The binder covers a mixed stretch of surface on a DNA 5'-3' helicase from Cyanobacteriota. At its centre are two loops with exposed hydrophobic side chains, one of them near the N-terminus. Helices flank these loops and line the edges of the site with lysines, arginines and other polar groups.

Target sequence: MNNHLLPQNIEAEESILGGILLDPHAISRVADMLPNEAFYVMAHQQIYQAALDLYHKDQPCDFMTVKSWLKDHRIFTKVGGENKLTQLLDRTVSAVNIDRYATLVVDKYQRRLLINAAREIEELGYDTVTALPSVLEQSEEKLFKVTVDRKRPFSTSTYS

Starting design, a 65-residue minibinder: GVTIRKILDENGKPKYVEMENENGEKIVLDIGADYDEEDKEWLREQMLKVYPDMTLEEFNALFDQ

Backbone model:
Amino acid sequence: MNNHLLPQNIEAEESILGGILLDPHAISRVADMLPNEAFYVMAHQQIYQAALDLYHKDQPCDFMTVKSWLKDHRIFTKVGGENKLTQLLDRTVSAVNIDRYATLVVDKYQRRLLINAAREIEELGYDTVTALPSVLEQSEEKLFKVTVDRKRPFSTSTYS
Amino acid sequence: GVTIRKILDENGKPKYVEMENENGEKIVLDIGADYDEEDKEWLREQMLKVYPDMTLEEFNALFDQ
Repeated sequence: MNNHLLPQNIEAEESILGGILLDPHAISRVADMLPNEAFYVMAHQQIYQAALDLYHKDQPCDFMTVKSWLKDHRIFTKVGGENKLTQLLDRTVSAVNIDRYATLVVDKYQRRLLINAAREIEELGYDTVTALPSVLEQSEEKLFKVTVDRKRPFSTSTYS
Repeated sequence: GVTIRKILDENGKPKYVEMENENGEKIVLDIGADYDEEDKEWLREQMLKVYPDMTLEEFNALFDQ
């Protein structure tokens, strides 16, 4: 049994969210590069979704506005309530490095996508009913989807 | 099966749980907050999407030390 967690950086996730709660301008530095799905913890995804929605509506993005958004959508207590938001803010001294932390979170997310694709390719390898050329084509497509979903400017594209 | 892993806080208390089934479907939830019964039920519903055979006893044990 594998005892290791999937690739993740929960501390970076917390630092990103704390920075957003601290600095109303921080979200603009990560919104284009950090998809909601990159967050490992569901509560973190939901808090970040609140920030993204506010940002896209040209509304300020801070502790009070995020809290209000979560309450209006009836998920405030489900994400851990005031205690969770306060913990995120208390761990954060500055939002200066939020984009660097976002890069770390996206890296772990891409690794999780790769692991999932590899598991699916392994299953295809055991499929002896489907013709081999089709199995190989499906395997290539699964890997290709991982590389196409990348949004970092320093990534190498894969042709298929 | 389902693989369940707890992530501990700085004081060694459970804070997050990862559940992953054989299909690679995964959920990671904050179990360290003080949830009322309605919110615990919502958490259980999320876990059941990944671990449909989870018993109530197994669910409640996640919040024990």

The binder lays three strands across the target's Leu5, Leu6, Tyr40, Val41 and Met42, while a loop and a helix reach toward the target's Lys78. All structures and outcomes here are computed, not measured, with each effect judged by comparing predicted interfaces. Every mutant is built on and compared with the template, the best design so far.

## Asp30 to Gly

Binder Asp30, on the third strand, forms a salt bridge with target Lys84. With glycine there, the mutant ranks far worse. The model cannot place the binder reliably, perhaps because glycine both removes the charge and loosens the strand.

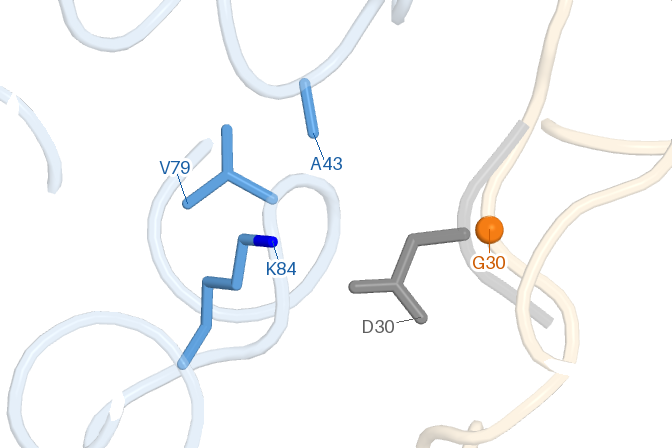
Binder Asp30 (gray) to Gly (orange), with target Ala43, Val79 and Lys84 in blue. In every panel, a dashed line is a polar contact in that particular model; the text follows the consensus of the predictions, so the two can differ.

## Glu18 to Tyr

On the binder's second strand, Glu18 rests against target Leu5 and Tyr40 and hydrogen-bonds to the latter. Tyrosine is predicted to be tolerated, and the template stays. The ring gives up the hydrogen bond but adds contact with target Leu6, apparently an even trade.

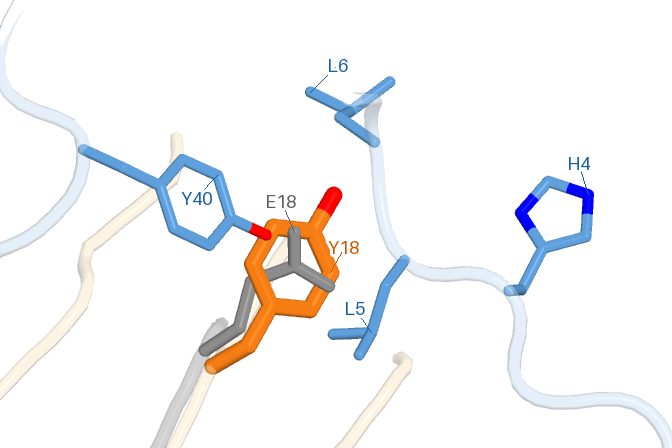
Binder Glu18 to Tyr, beside target His4, Leu5, Leu6 and Tyr40.

## Tyr35 to His

Tyr35, in a binder loop, lies against target Lys78 and Gly80. Histidine leaves the ranking about the same and is not kept. It hydrogen-bonds to the backbone of target Thr77, which may offset the lost packing.

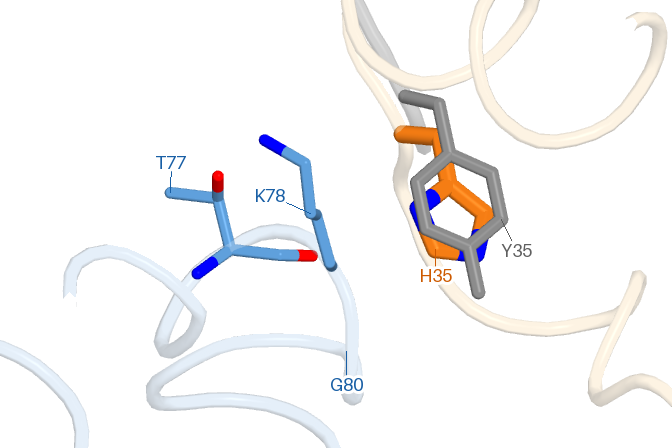
Binder Tyr35 to His, near target Thr77, Lys78 and Gly80.

## Tyr35 to Asp

Aspartate now replaces the same ring beside target Lys78 and Gly80. The mutant performs on a par with the template, which stays. Asp35 has no lasting partner, and binder Asp39 loses its polar bonds to target Thr77 and Lys78, while binder Ala33 gains contact with target Lys84. Position 35 seems to contribute little.

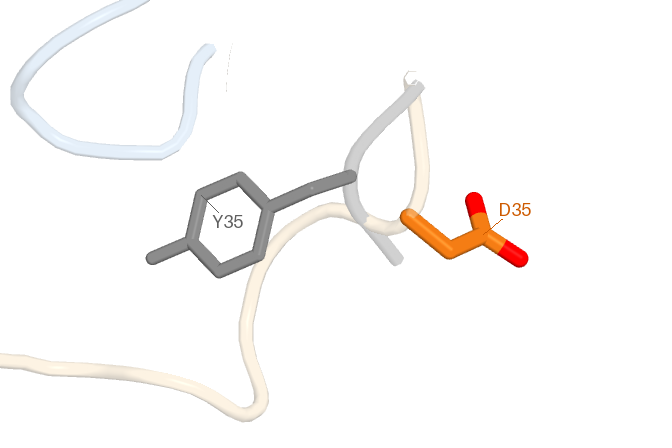
Binder Tyr35 to Asp, with the old binder laid onto the new pose and no target residue close enough to draw.

## Ile7 to Leu and Asp30 to His

Binder Ile7, on the first strand, touches target Leu5, and binder Asp30 pairs with target Lys84. With leucine and histidine in their places, the modelled interface deteriorates sharply. Leu7 still meets Leu5, but His30 only grazes target Val41 and Lys84. The missing acid is the likelier cause, though the mutations are not separated.

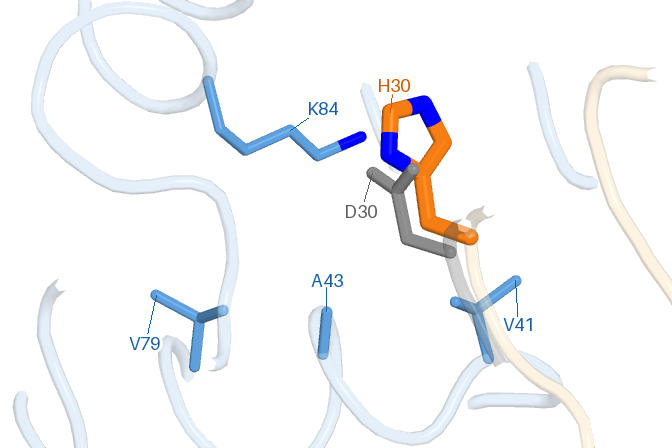
Binder Asp30 to His, with target Val41, Ala43, Val79 and Lys84.

## Glu20 to Tyr

Binder Glu20, on the second strand, makes a salt bridge with target Arg119. The tyrosine mutant is far less likely to bind, by the model. No dependable arrangement of the complex emerges. The lost charge, the bulky ring or both could be responsible.

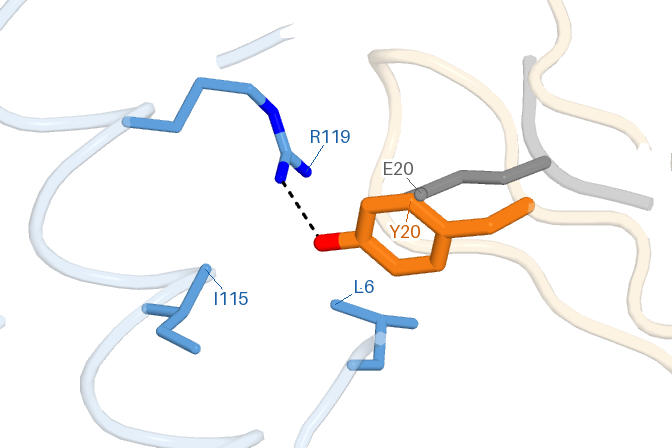
Binder Glu20 to Tyr, near target Leu6, Ile115 and Arg119.

## Leu43 to Phe

Leu43, in the binder's first helix, makes no consistent contact with the target. With phenylalanine, the mutant outperforms in silico and becomes the template. Phe43 reaches target Lys78, whose long hydrocarbon stem plausibly suits an aromatic ring. Binder Glu18 and Glu20 also gain contact with target Leu6, although binder Tyr16 lets go of target His44.

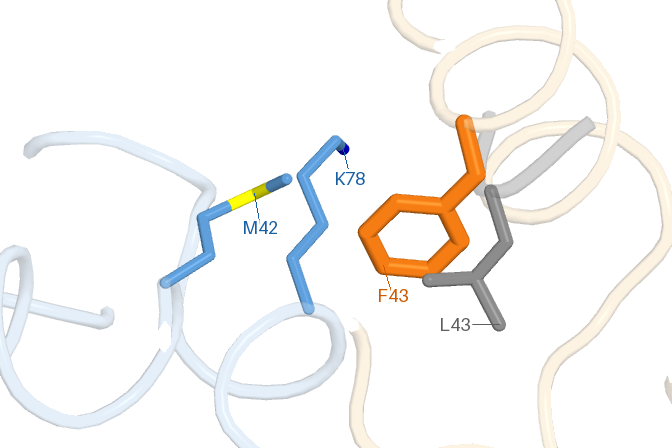
Binder Leu43 to Phe, with target Met42 and Lys78.

## Arg5 to Asp

In the new template, Arg5 on the binder's first strand lies along target Leu5. Aspartate is predicted to be severely damaging. The binder's position becomes uncertain, possibly because a short acid is a poor neighbour for leucine.

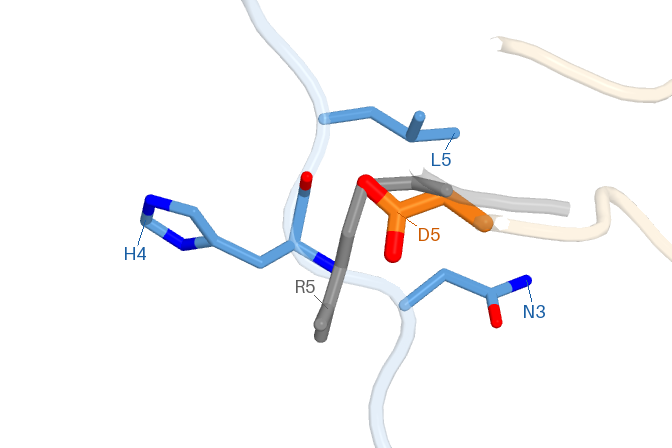
Binder Arg5 to Asp, beside target Asn3, His4 and Leu5.

## Arg5 to Ile

Isoleucine next replaces the arginine beside target Leu5. This mutant ranks far worse too. Ile5 touches target Asn3, His4 and Leu5, so its own contacts do not explain the drop. Binder Glu18 loses its hydrogen bond to the backbone of target Leu6, hinting that arginine helps seat this loop.

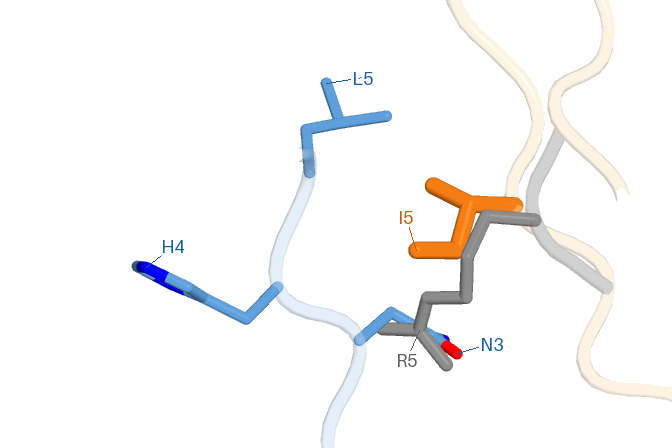
Binder Arg5 to Ile, beside target Asn3, His4 and Leu5.

## Ile7 to Met

Binder Ile7 now contacts both Leu5 and Tyr40 of the target. The methionine mutant underperforms in silico. Met7 keeps only Leu5, and binder Tyr16 loses its hydrogen bond to target Lys84. A compact, branched side chain may fit here better than a flexible one.

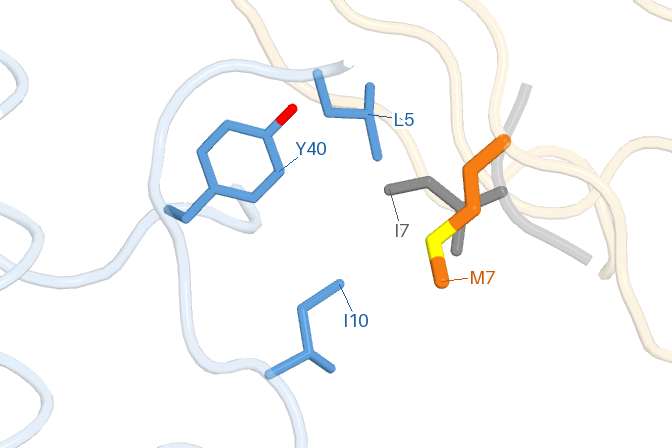
Binder Ile7 to Met, with target Leu5, Ile10 and Tyr40.

## Asp30 to Ala

In this template, binder Asp30 only brushes target Lys84. Changing it to alanine makes the design much less likely to bind, by the model. The complex can no longer be predicted with confidence, which so faint a contact hardly explains. Still, every mutant lacking Asp30 fares badly, suggesting that negative charge near Lys84 matters.

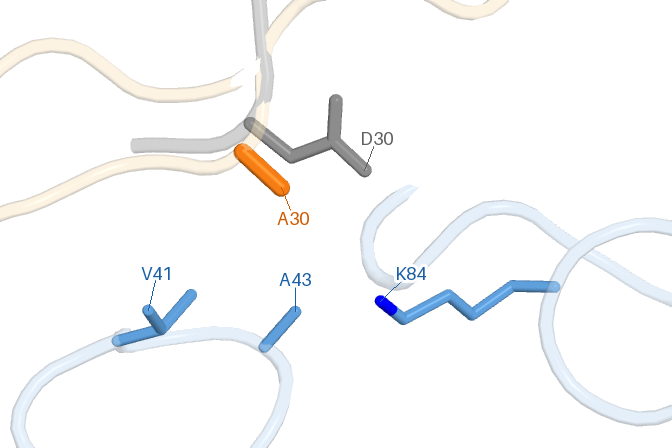
Binder Asp30 to Ala, near target Val41, Ala43 and Lys84.

## Glu20 to Met and Gly24 to Pro

Binder Glu20 touches target Leu6 and pairs with Arg119, while binder Gly24 skims target Asn116 and Arg119. Methionine and proline together are predicted to be tolerated, but are not carried forward. Met20 keeps the Leu6 contact, and Pro24 settles against Arg119. The salt bridge thus seems replaceable: the earlier tyrosine may have had the wrong shape, or proline may compensate here.

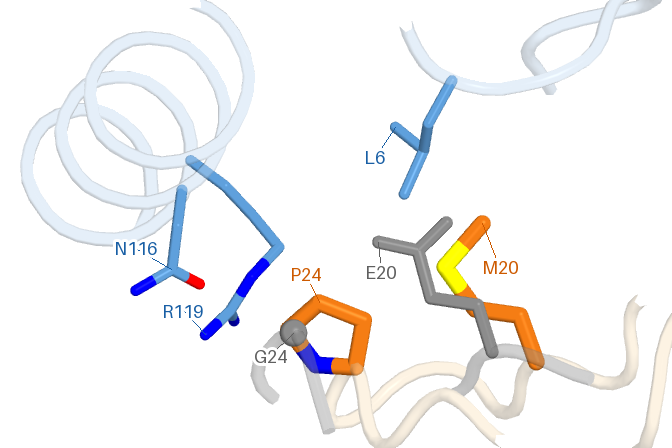
Binder Glu20 to Met and Gly24 to Pro, with target Leu6, Asn116 and Arg119.

## Ala33 to Gln

Ala33, in the binder's loop, scarcely reaches target Gly80. With glutamine the modelled interface improves, and this mutant becomes the template. Gln33 lies against target Gly80 and Lys84 and hydrogen-bonds to Asn83 and Gln87. Its length and amide group probably let it engage a polar helix face that alanine leaves unused.

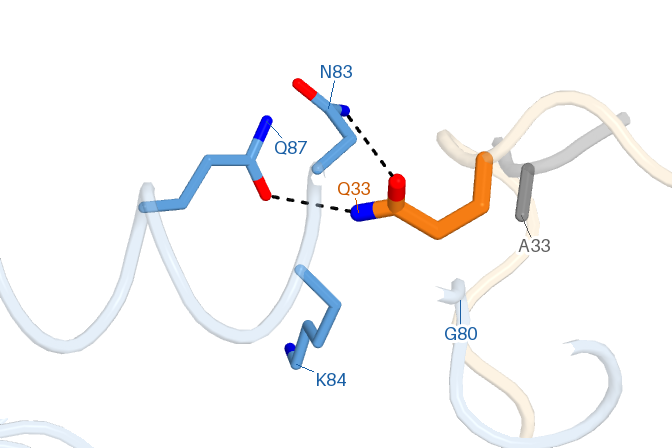
Binder Ala33 to Gln, with target Gly80, Asn83, Lys84 and Gln87.

## Val28 to Ile and Gln33 to Ala

Binder Val28 sits against target Tyr40 and Val41, its backbone hydrogen-bonded to that of Met42. It becomes isoleucine, while binder Gln33, the partner of target Asn83 and Gln87, reverts to alanine. The mutant ranks far worse, with no trustworthy placement. Since the previous template docks with Ala33, the evidence points to Ile28, whose extra methyl group may crowd the backbone pairing.

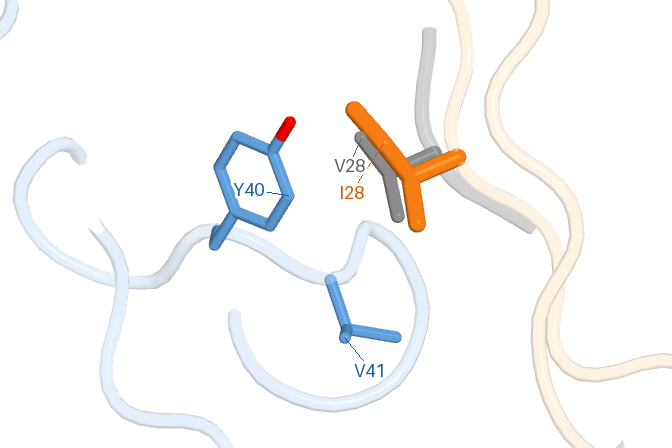
Binder Val28 to Ile, against target Tyr40 and Val41.

## Gln33 to Ser and Asp39 to Trp

Binder Gln33 bonds to target Asn83 and Gln87, and Asp39 in the binder's helix bonds to target Thr77 and Lys78. With serine and tryptophan, the design underperforms badly in silico. The model finds no convincing fit. Serine may be too short, and tryptophan swaps charge for bulk, but neither can be singled out.

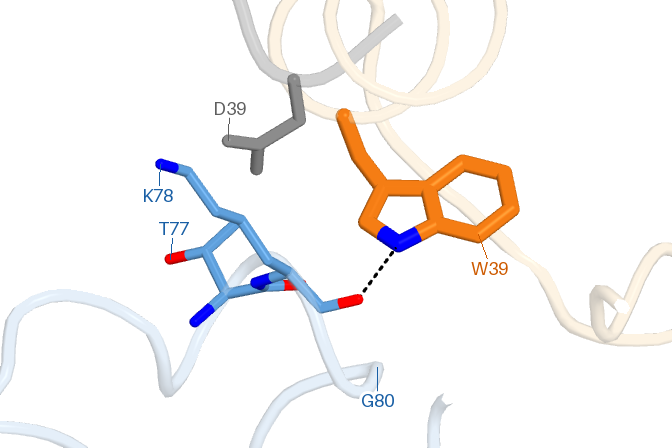
Binder Asp39 to Trp, near target Thr77, Lys78 and Gly80.

## Lys26 to Phe and Leu29 to Ile

On the binder's third strand, Lys26 touches target Leu6 and sits near the similarly charged Arg112, while binder Leu29 meets target Met42. Phenylalanine and isoleucine together are predicted to be advantageous, and both enter the template. Phe26 nestles against target Leu6, Tyr40 and Arg112, and Ile29 retains Met42. Replacing charge repulsion with aromatic packing is a plausible reason, though neither mutation is tested alone.

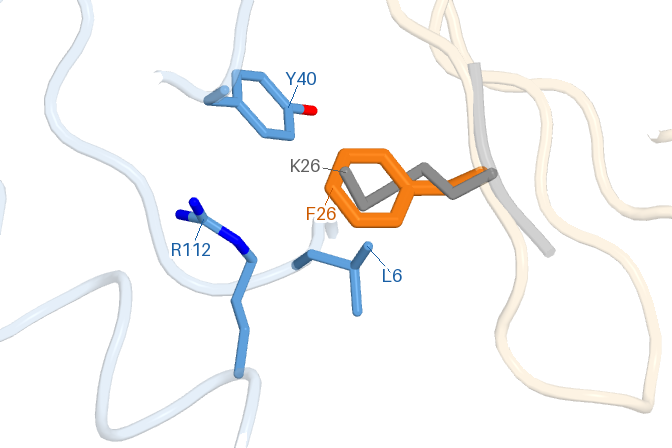
Binder Lys26 to Phe, with target Leu6, Tyr40 and Arg112.

## Glu18 to Val

Binder Glu18 now touches target Leu5, Leu6 and Tyr40, hydrogen-bonding to Tyr40 and the Leu6 backbone. Valine ranks about the same, so the template stands. Val18 keeps only the packing with Leu5 and Tyr40, while new hydrogen bonds appear elsewhere, including binder Tyr16 to target His44. As with tyrosine, nonpolar contact seems sufficient here.

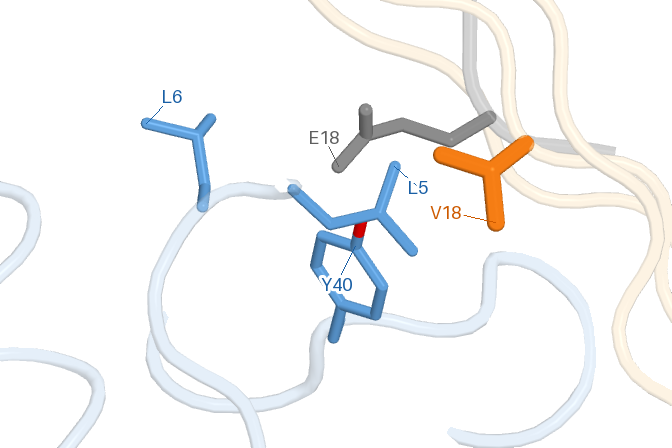
Binder Glu18 to Val, beside target Leu5, Leu6 and Tyr40.

## What this surface wants

The best design carries Lys26 to Phe, Leu29 to Ile, Ala33 to Gln and Leu43 to Phe. It ranks far better than the start, and its interface is predicted with confidence.

Final sequence: GVTIRKILDENGKPKYVEMENENGEFIVIDIGQDYDEEDKEWFREQMLKVYPDMTLEEFNALFDQ

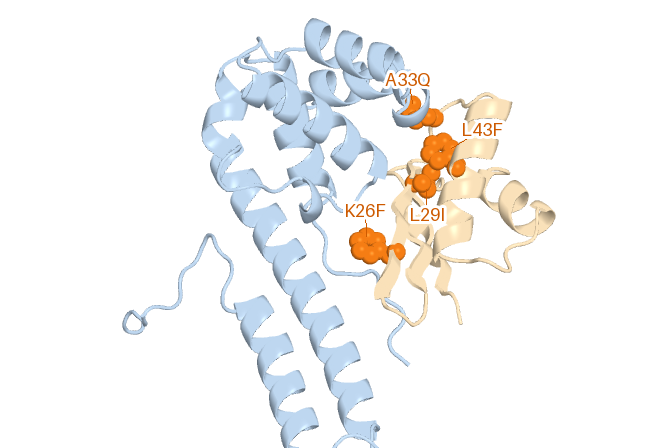
The final complex, with the target pale blue, the binder pale orange and side chains that differ from the start as orange spheres.

The predictions favor a hydrophobic binder strand along target Tyr40 to Met42. On the binder, that means a small valine at 28, aliphatic neighbours at 27 and 29 and, at least alongside Ile29, phenylalanine over lysine at 26. Binder Arg5 and Ile7 cover target Leu5, and the rings of binder Trp42 and Phe43 cover target Met42 and Lys78.

Around that core, they favor matched polar groups: binder Asp30 near target Lys84, and binder Gln33 reaching target Asn83 and Gln87. Binder Tyr16 and Asp39 also make polar bonds, though neither is varied alone. Binder positions 18 and 35 are forgiving. The changes to avoid, by the model, are removing Asp30, replacing Arg5 with a shorter side chain, enlarging Val28, and placing methionine at 7 or tyrosine at 20.